# A minibinder against a Saprospirales topology modulation protein

The binder covers a mostly helical surface of the topology modulation protein from Saprospirales. Tryptophans, leucines and other nonpolar side chains form a broad patch there, accompanied by positively charged lysines and arginines. The 70-residue minibinder meets it with a helix, several strands and their loops.

Target sequence: MIDEAPSSLKRILVLGCCGAGKSTFSKKLHQITGNEVIHLDQYYWQPDWREIETGDWMDIVAKLASGDSWIIDGNYRSTLQLRLARADAVVYFDFPTWVCVWRITKRILKYYGKVRPDMPEGCKERFDRDFYHYVLTYNLRQRREMLDLLDQIAARKTVSIFRNDHDSERFLRSFGNVRL

Starting binder sequence: QDEDYSKDFKTMKKNFKKAQPKLESDVKFGDYKYKVYFRQEGNKAIFVFEAYNKKTGKSEIEKFVVDFSD

Predicted complex (target, then binder):
Amino acid sequence: MIDEAPSSLKRILVLGCCGAGKSTFSKKLHQITGNEVIHLDQYYWQPDWREIETGDWMDIVAKLASGDSWIIDGNYRSTLQLRLARADAVVYFDFPTWVCVWRITKRILKYYGKVRPDMPEGCKERFDRDFYHYVLTYNLRQRREMLDLLDQIAARKTVSIFRNDHDSERFLRSFGNVRL
Amino acid sequence: QDEDYSKDFKTMKKNFKKAQPKLESDVKFGDYKYKVYFRQEGNKAIFVFEAYNKKTGKSEIEKFVVDFSD
């Protein structure tokens, strides 16, 4: 018996539509794997919803992705390739736009005027037109290109696409039953 | 889990009344037109999502009504 190593899912990217459930999934995956969860929103946003400078953003993402095990939650297309170079697996939440919009609306209501646990200090939840425009157009802007990218890397990396909550739940359950 | 849902609903109800959200967004991108409404009718919140494809003429409409009266 040369090598019965468990899955090599040490570095996992969690991508997809805002509001689809990436953060909840990442927490559950942490409970199973022990891998540290890194929410990119915690690093990208500065107080009062100011954006980090581009050069600093590239440096931070490169450093975060340099670790040996992690779960990195967040899209941030401009730095995707830095994370992909290091990732063993990619999980993509391919959810209908209306699901994402409705779930985000509920989340804003839940945390209105407060800071979400996954956001840095000073980023209070609010109803923001530009953010809704971003969520509404996400699948139209990104879905085809992202699916094409995932298809291209599937031979080299583990790729899982979730289209509903049952898909993500099935994936999490499979970790306890994997045998080599 | 039922306890978590009930607590979240009470918080959302309080914040809905405080925020008085008036969300209406009408977005065009490629062949699609998206509309979202989130508006108040008394103690009810009405969420409507519509996606229309102008090439196919097909529409998708999703509606949710949340009653905050209780």

All structures and binding outcomes here are computed predictions, not measurements. Each mutant is made from the running best and compared with it.

## 1. p.Phe64Pro

I'd call p.Phe64Pro a winner for predicted binding, by a wide margin. In a binder loop, Phe64 rests against the target's Trp98 and Trp102, and proline keeps both partners, so the contacts alone do not explain the gain. Proline may stiffen the loop while offering a compact ring that sits well against tryptophan. This mutant becomes the running best.

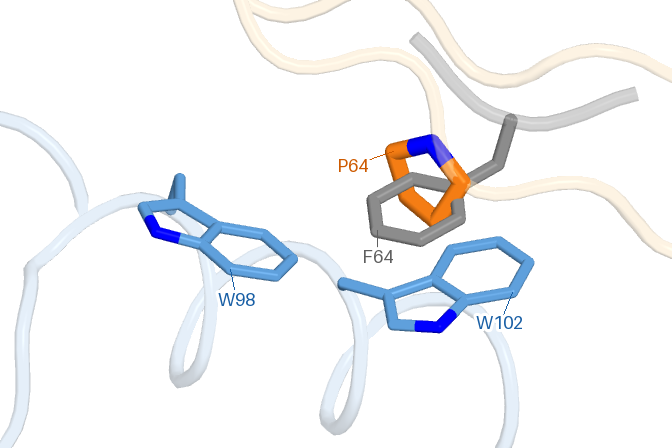
The p.Phe64Pro site, with the old side chain in gray, the new one in orange, and target Trp98 and Trp102 in blue. Each close-up shows one of several predicted models, with close polar atoms joined by dashes; a bond that most other predictions lack is treated as absent in the text.

## 2. p.Thr11Glu, p.Ser25Leu and p.Phe49Tyr

When it comes to p.Thr11Glu, p.Ser25Leu and p.Phe49Tyr, predicted binding gets better. In the binder's helix, Glu11 keeps threonine's contact with target Lys110 and adds a salt bridge to Lys114. On the first strand, Ser25 only grazes target Tyr132 and Leu136, whereas the larger, nonpolar leucine lies against Arg129 and Tyr132. On the third strand, Tyr49 retains phenylalanine's contacts with target Thr97, Trp98 and Leu136. No edit can take sole credit, and all three carry forward.

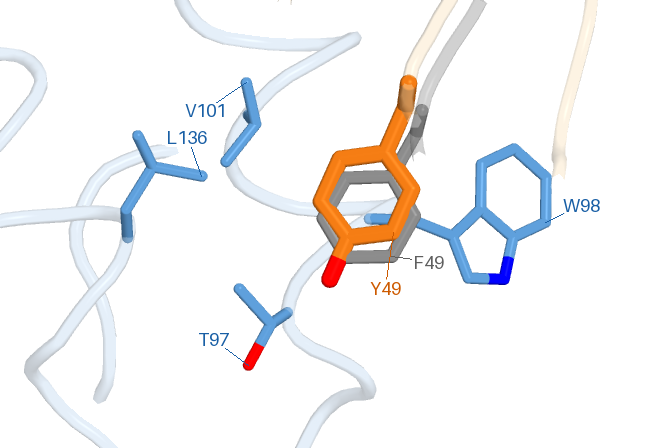
The p.Phe49Tyr site beside target Thr97, Trp98, Val101 and Leu136.

## 3. p.Lys28Glu, p.Tyr32Phe and p.Tyr49Ser

For p.Lys28Glu, p.Tyr32Phe and p.Tyr49Ser, predicted binding is lower. Binder position 28 gives up a marginal contact with target His133, and position 32 still meets target Leu140. Ser49, however, loses target Thr97 and Leu136 and scarcely reaches Trp98. Removing that aromatic ring is the likeliest cause, though it is not tested alone. The edits are dropped.

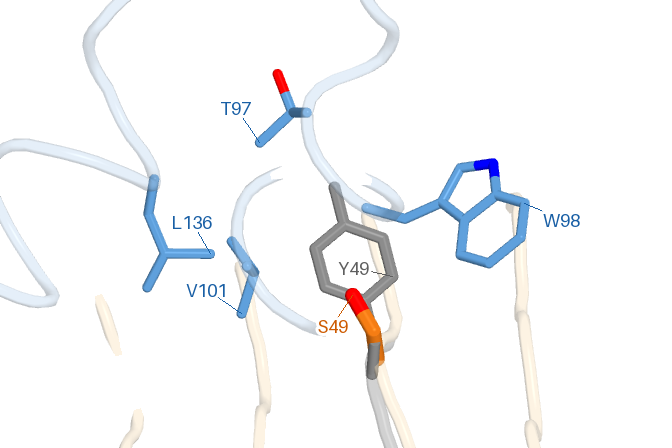
The p.Tyr49Ser site beside target Thr97, Trp98, Val101 and Leu136.

## 4. p.Asn15Val, p.Phe47Leu and p.Val66Phe

From what the model says, combining p.Asn15Val, p.Phe47Leu and p.Val66Phe likely diminishes binding greatly. In the running best, the helix residue Asn15 hydrogen-bonds to the target backbone at Leu109 and Lys110 and leans on Tyr112. On the binder's strands, Phe47 covers target Val101, Trp102 and Thr105, and Val66 meets Trp102. The mutant cannot be placed reliably, so its contacts are unknown. Lost hydrogen bonding, a lost ring or crowding could each contribute. The running best stands.

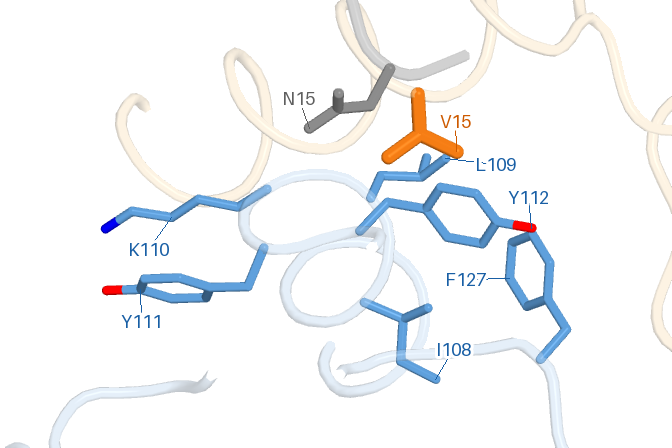
The p.Asn15Val edit laid onto the earlier design's pose, near target Leu109, Lys110, Tyr112 and Phe127.

## 5. p.Lys22Arg, p.Asp26Ser and p.Phe47Gln

I'd call the set of p.Lys22Arg, p.Asp26Ser and p.Phe47Gln a heavy loser for predicted binding. Beforehand, binder Lys22 brushes target Tyr112 and Phe127, and binder Asp26 has a backbone hydrogen bond to target Arg129. No trustworthy arrangement emerges afterward. Putting polar glutamine where Phe47 covers the target's nonpolar Val101 and Trp102 is a plausible cause, but the three edits cannot be separated. None is kept.

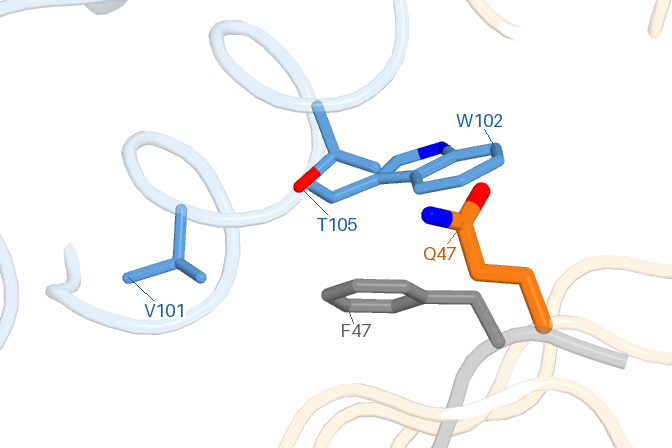
The p.Phe47Gln edit laid onto the earlier design's pose, with target Val101, Trp102 and Thr105.

## 6. p.Val66Leu

Now, when it comes to p.Val66Leu, modelled binding gets better. Both side chains contact target Trp102 from the binder's fifth strand. With no new partner to explain the gain, one inference is that a slightly larger aliphatic group fits the tryptophan more snugly. Leu66 joins the running best.

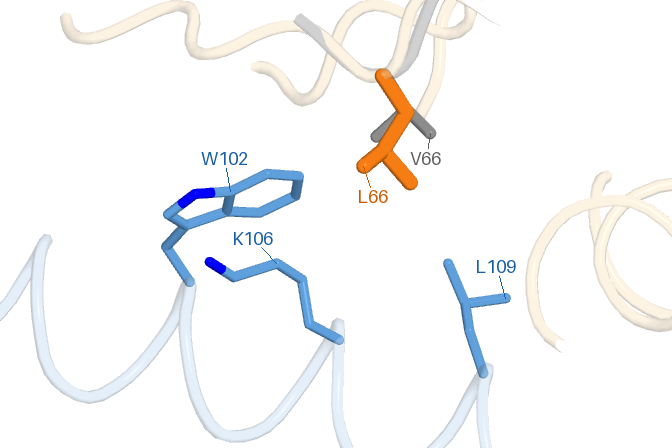
The p.Val66Leu site with target Trp102, Lys106 and Leu109.

## 7. p.Asp8Glu

For p.Asp8Glu, predicted binding is about steady. Either acid in this binder loop lies against target Lys110 and forms a salt bridge with it, although binder Glu11 now loses its contact with that lysine. The extra length seems to add little to a charge pair already in place. Asp8 stays.

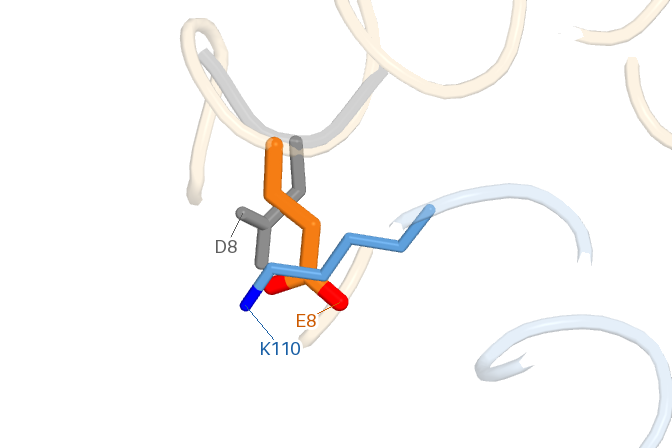
The p.Asp8Glu site with target Lys110.

## 8. p.Asp26Asn

From what the model says, p.Asp26Asn likely has little effect on binding. This position on the binder's first strand loses its backbone hydrogen bond to target Arg129, leaving only a glancing contact. Neither that bond nor the negative charge appears to matter much. The running best is unchanged.

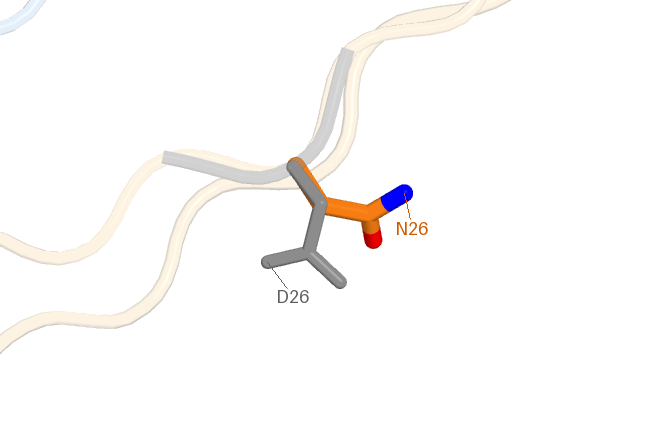
The p.Asp26Asn site, with no target residue close enough to be drawn.

## 9. p.Leu23Ile

I'd call p.Leu23Ile neutral for predicted binding. From a binder loop, leucine reaches target Phe127 and Tyr132, while isoleucine keeps only Phe127. The backbone hydrogen bond to target Arg129 also passes from binder Asp26 to Glu24, suggesting that this stretch can adjust at little cost. Leu23 is retained.

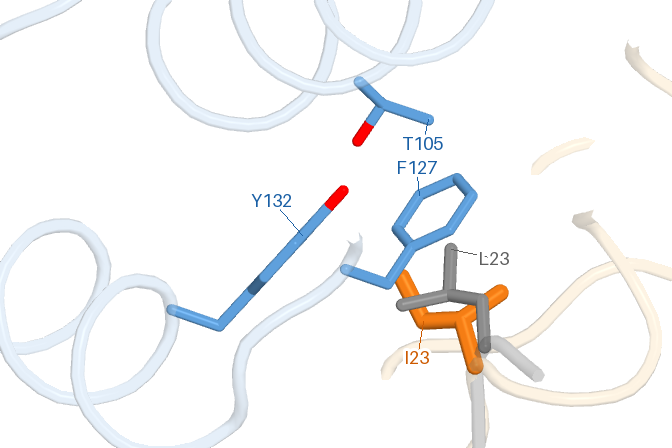
The p.Leu23Ile site with target Thr105, Phe127 and Tyr132.

## 10. p.Asp8Tyr, p.Met12Ser and p.Tyr32Ala

With p.Asp8Tyr, p.Met12Ser and p.Tyr32Ala, computed binding gets worse. Binder Tyr8 forfeits the salt bridge to target Lys110 and merely skims Lys106. In the binder's helix, Met12 spans target Lys106, Leu109 and Lys110, but serine reaches only Leu109. On the second strand, Ala32 nearly loses target Leu140. Contacts elsewhere both form and break. The loss of charge pairing and nonpolar surface probably explains the decline, in unknown shares. These edits are discarded.

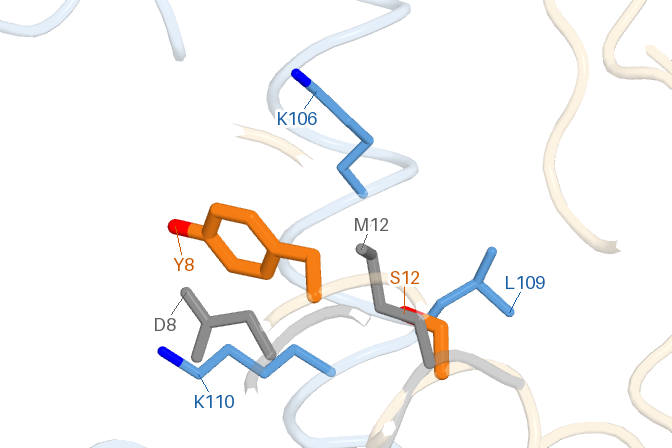
The p.Met12Ser and p.Asp8Tyr sites with target Lys106, Leu109 and Lys110.

## 11. p.Lys14Asp

For p.Lys14Asp, expected binding holds roughly steady. Lys14 in the binder's helix sits near target Lys114, so reversing its charge should relieve repulsion, yet aspartate finds no lasting partner. Meanwhile, binder Tyr5 gains contact with target Lys106 and Lys110, and binder Glu11 leaves Lys110. The repulsion may be weak, or these shifts may cancel. The edit is not kept.

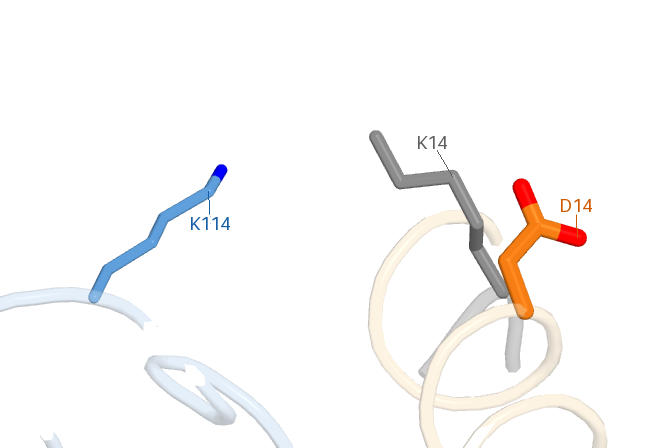
The p.Lys14Asp site with target Lys114.

## 12. p.Asn15Val

From what the model says, p.Asn15Val alone likely diminishes binding severely. Valine's side chain cannot replace asparagine's hydrogen bonds to the target backbone at Leu109 and Lys110, and the binder again has no dependable placement. The amide probably anchors the binder's helix by satisfying exposed backbone groups near the end of the target helix. This edit could suffice to explain mutant 4, which leaves the other edits there unjudged. Asn15 stays.

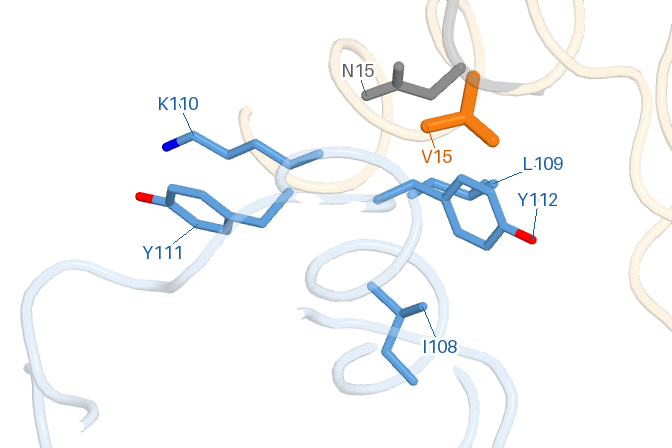
The p.Asn15Val edit laid onto the earlier design's pose, beside target Ile108 through Tyr112.

## 13. p.Lys22Ile, p.Lys28Tyr and p.Leu66Ile

I'd call p.Lys22Ile, p.Lys28Tyr and p.Leu66Ile together neutral for modelled binding. Binder Ile22 firms up a faint contact with target Phe127, while binder Tyr28 has no stable partner. Binder Ile66 keeps target Trp102 and adds Lys106, consistent with a leucine-sized aliphatic group suiting this site. Other contacts come and go, so added packing at the edited sites need not bring a net gain. The running best remains.

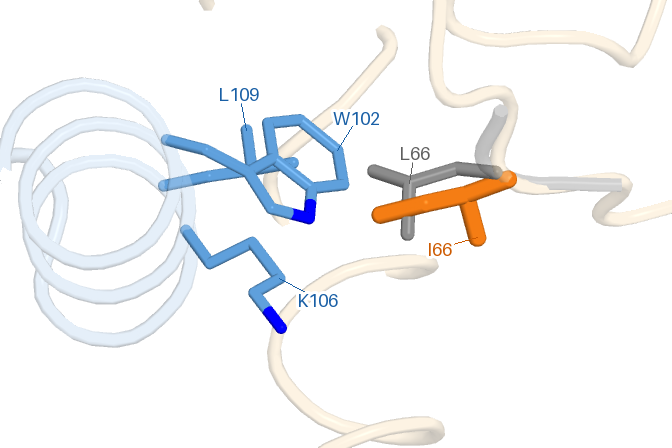
The p.Leu66Ile site with target Trp102, Lys106 and Leu109.

## 14. p.Glu11Thr, p.Ala19Val and p.Lys28Arg

When it comes to p.Glu11Thr, p.Ala19Val and p.Lys28Arg, predicted binding gets better. In the binder's helix, Val19 keeps target Tyr112 and trades Phe127 for Leu109. Restoring binder Thr11 removes the salt bridge to target Lys114, and binder Arg28 makes no consistent contact.

Elsewhere, binder Phe16 leaves target Leu109, while binder Gln1 gains backbone hydrogen bonds with target Ala20 and Gly21 and rests on Thr24. Valine's added nonpolar bulk or the newly engaged terminus may help, but neither is isolated. All three edits carry forward.

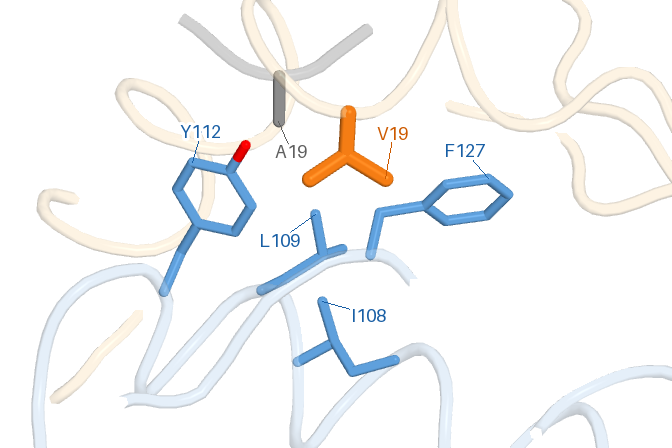
The p.Ala19Val site with target Ile108, Leu109, Tyr112 and Phe127.

## 15. p.Met12Trp, p.Tyr49Met and p.Pro64Met

For p.Met12Trp, p.Tyr49Met and p.Pro64Met, predicted binding is far lower. Binder Trp12 loses methionine's hold on target Lys106, Leu109 and Lys110. Binder Met49 keeps only target Trp98, while binder Met64 still touches both tryptophans. The whole binder shifts, and its Gln1 loses its contacts. Excess bulk at 12, a missing ring at 49 and a looser loop at 64 are all possible causes. None carries forward.

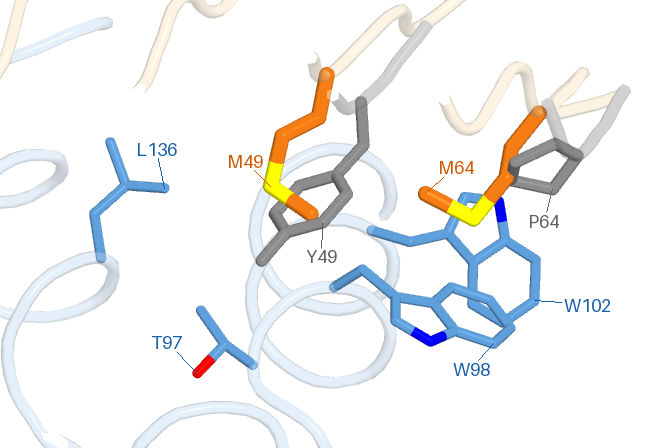
The p.Tyr49Met and p.Pro64Met sites with target Thr97, Trp98, Trp102 and Leu136.

## What this target wants from a binder

The best design overall is mutant 14, predicted to bind far better than the start. It carries p.Ala19Val, p.Ser25Leu, p.Lys28Arg, p.Phe49Tyr, p.Phe64Pro and p.Val66Leu.

Final binder sequence: QDEDYSKDFKTMKKNFKKVQPKLELDVRFGDYKYKVYFRQEGNKAIFVYEAYNKKTGKSEIEKPVLDFSD

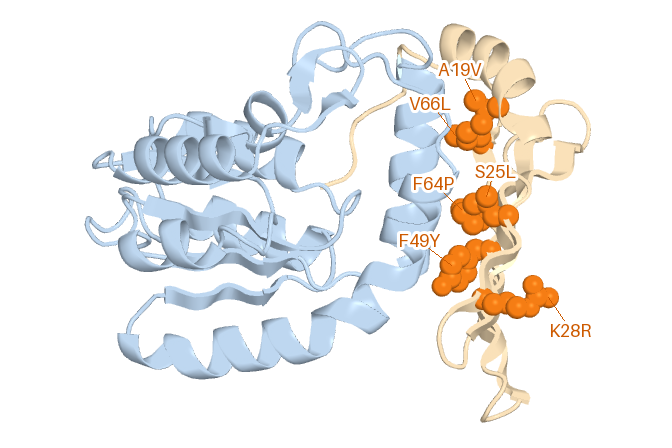
The whole final complex, with the target in pale blue, the binder in pale orange, and side chains that differ from the start as orange spheres.

The predictions favor close nonpolar packing around target Trp98 and Trp102. Proline at binder position 64 and leucine at 66 each have support from a single edit, while the case for aromatic rings at 47 and 49 rests on combined edits. Binder Leu25, Val27, Phe29, Tyr32 and Tyr34 extend the packing along the target from Arg129 to Arg141, though none is tested alone.

Along target Lys106 to Tyr112, the predictions most clearly favor a hydrogen-bonding asparagine at binder position 15. More tentatively, they favor an acid at 8, flexible methionine at 12 and valine at 19. Binder positions 11, 14, 23, 26 and 28 appear more tolerant.

The clearest thing to avoid is valine at binder position 15. The predictions also disfavor combinations that remove the ring at 47 or 49, or that replace Met12 with something much smaller or much bulkier.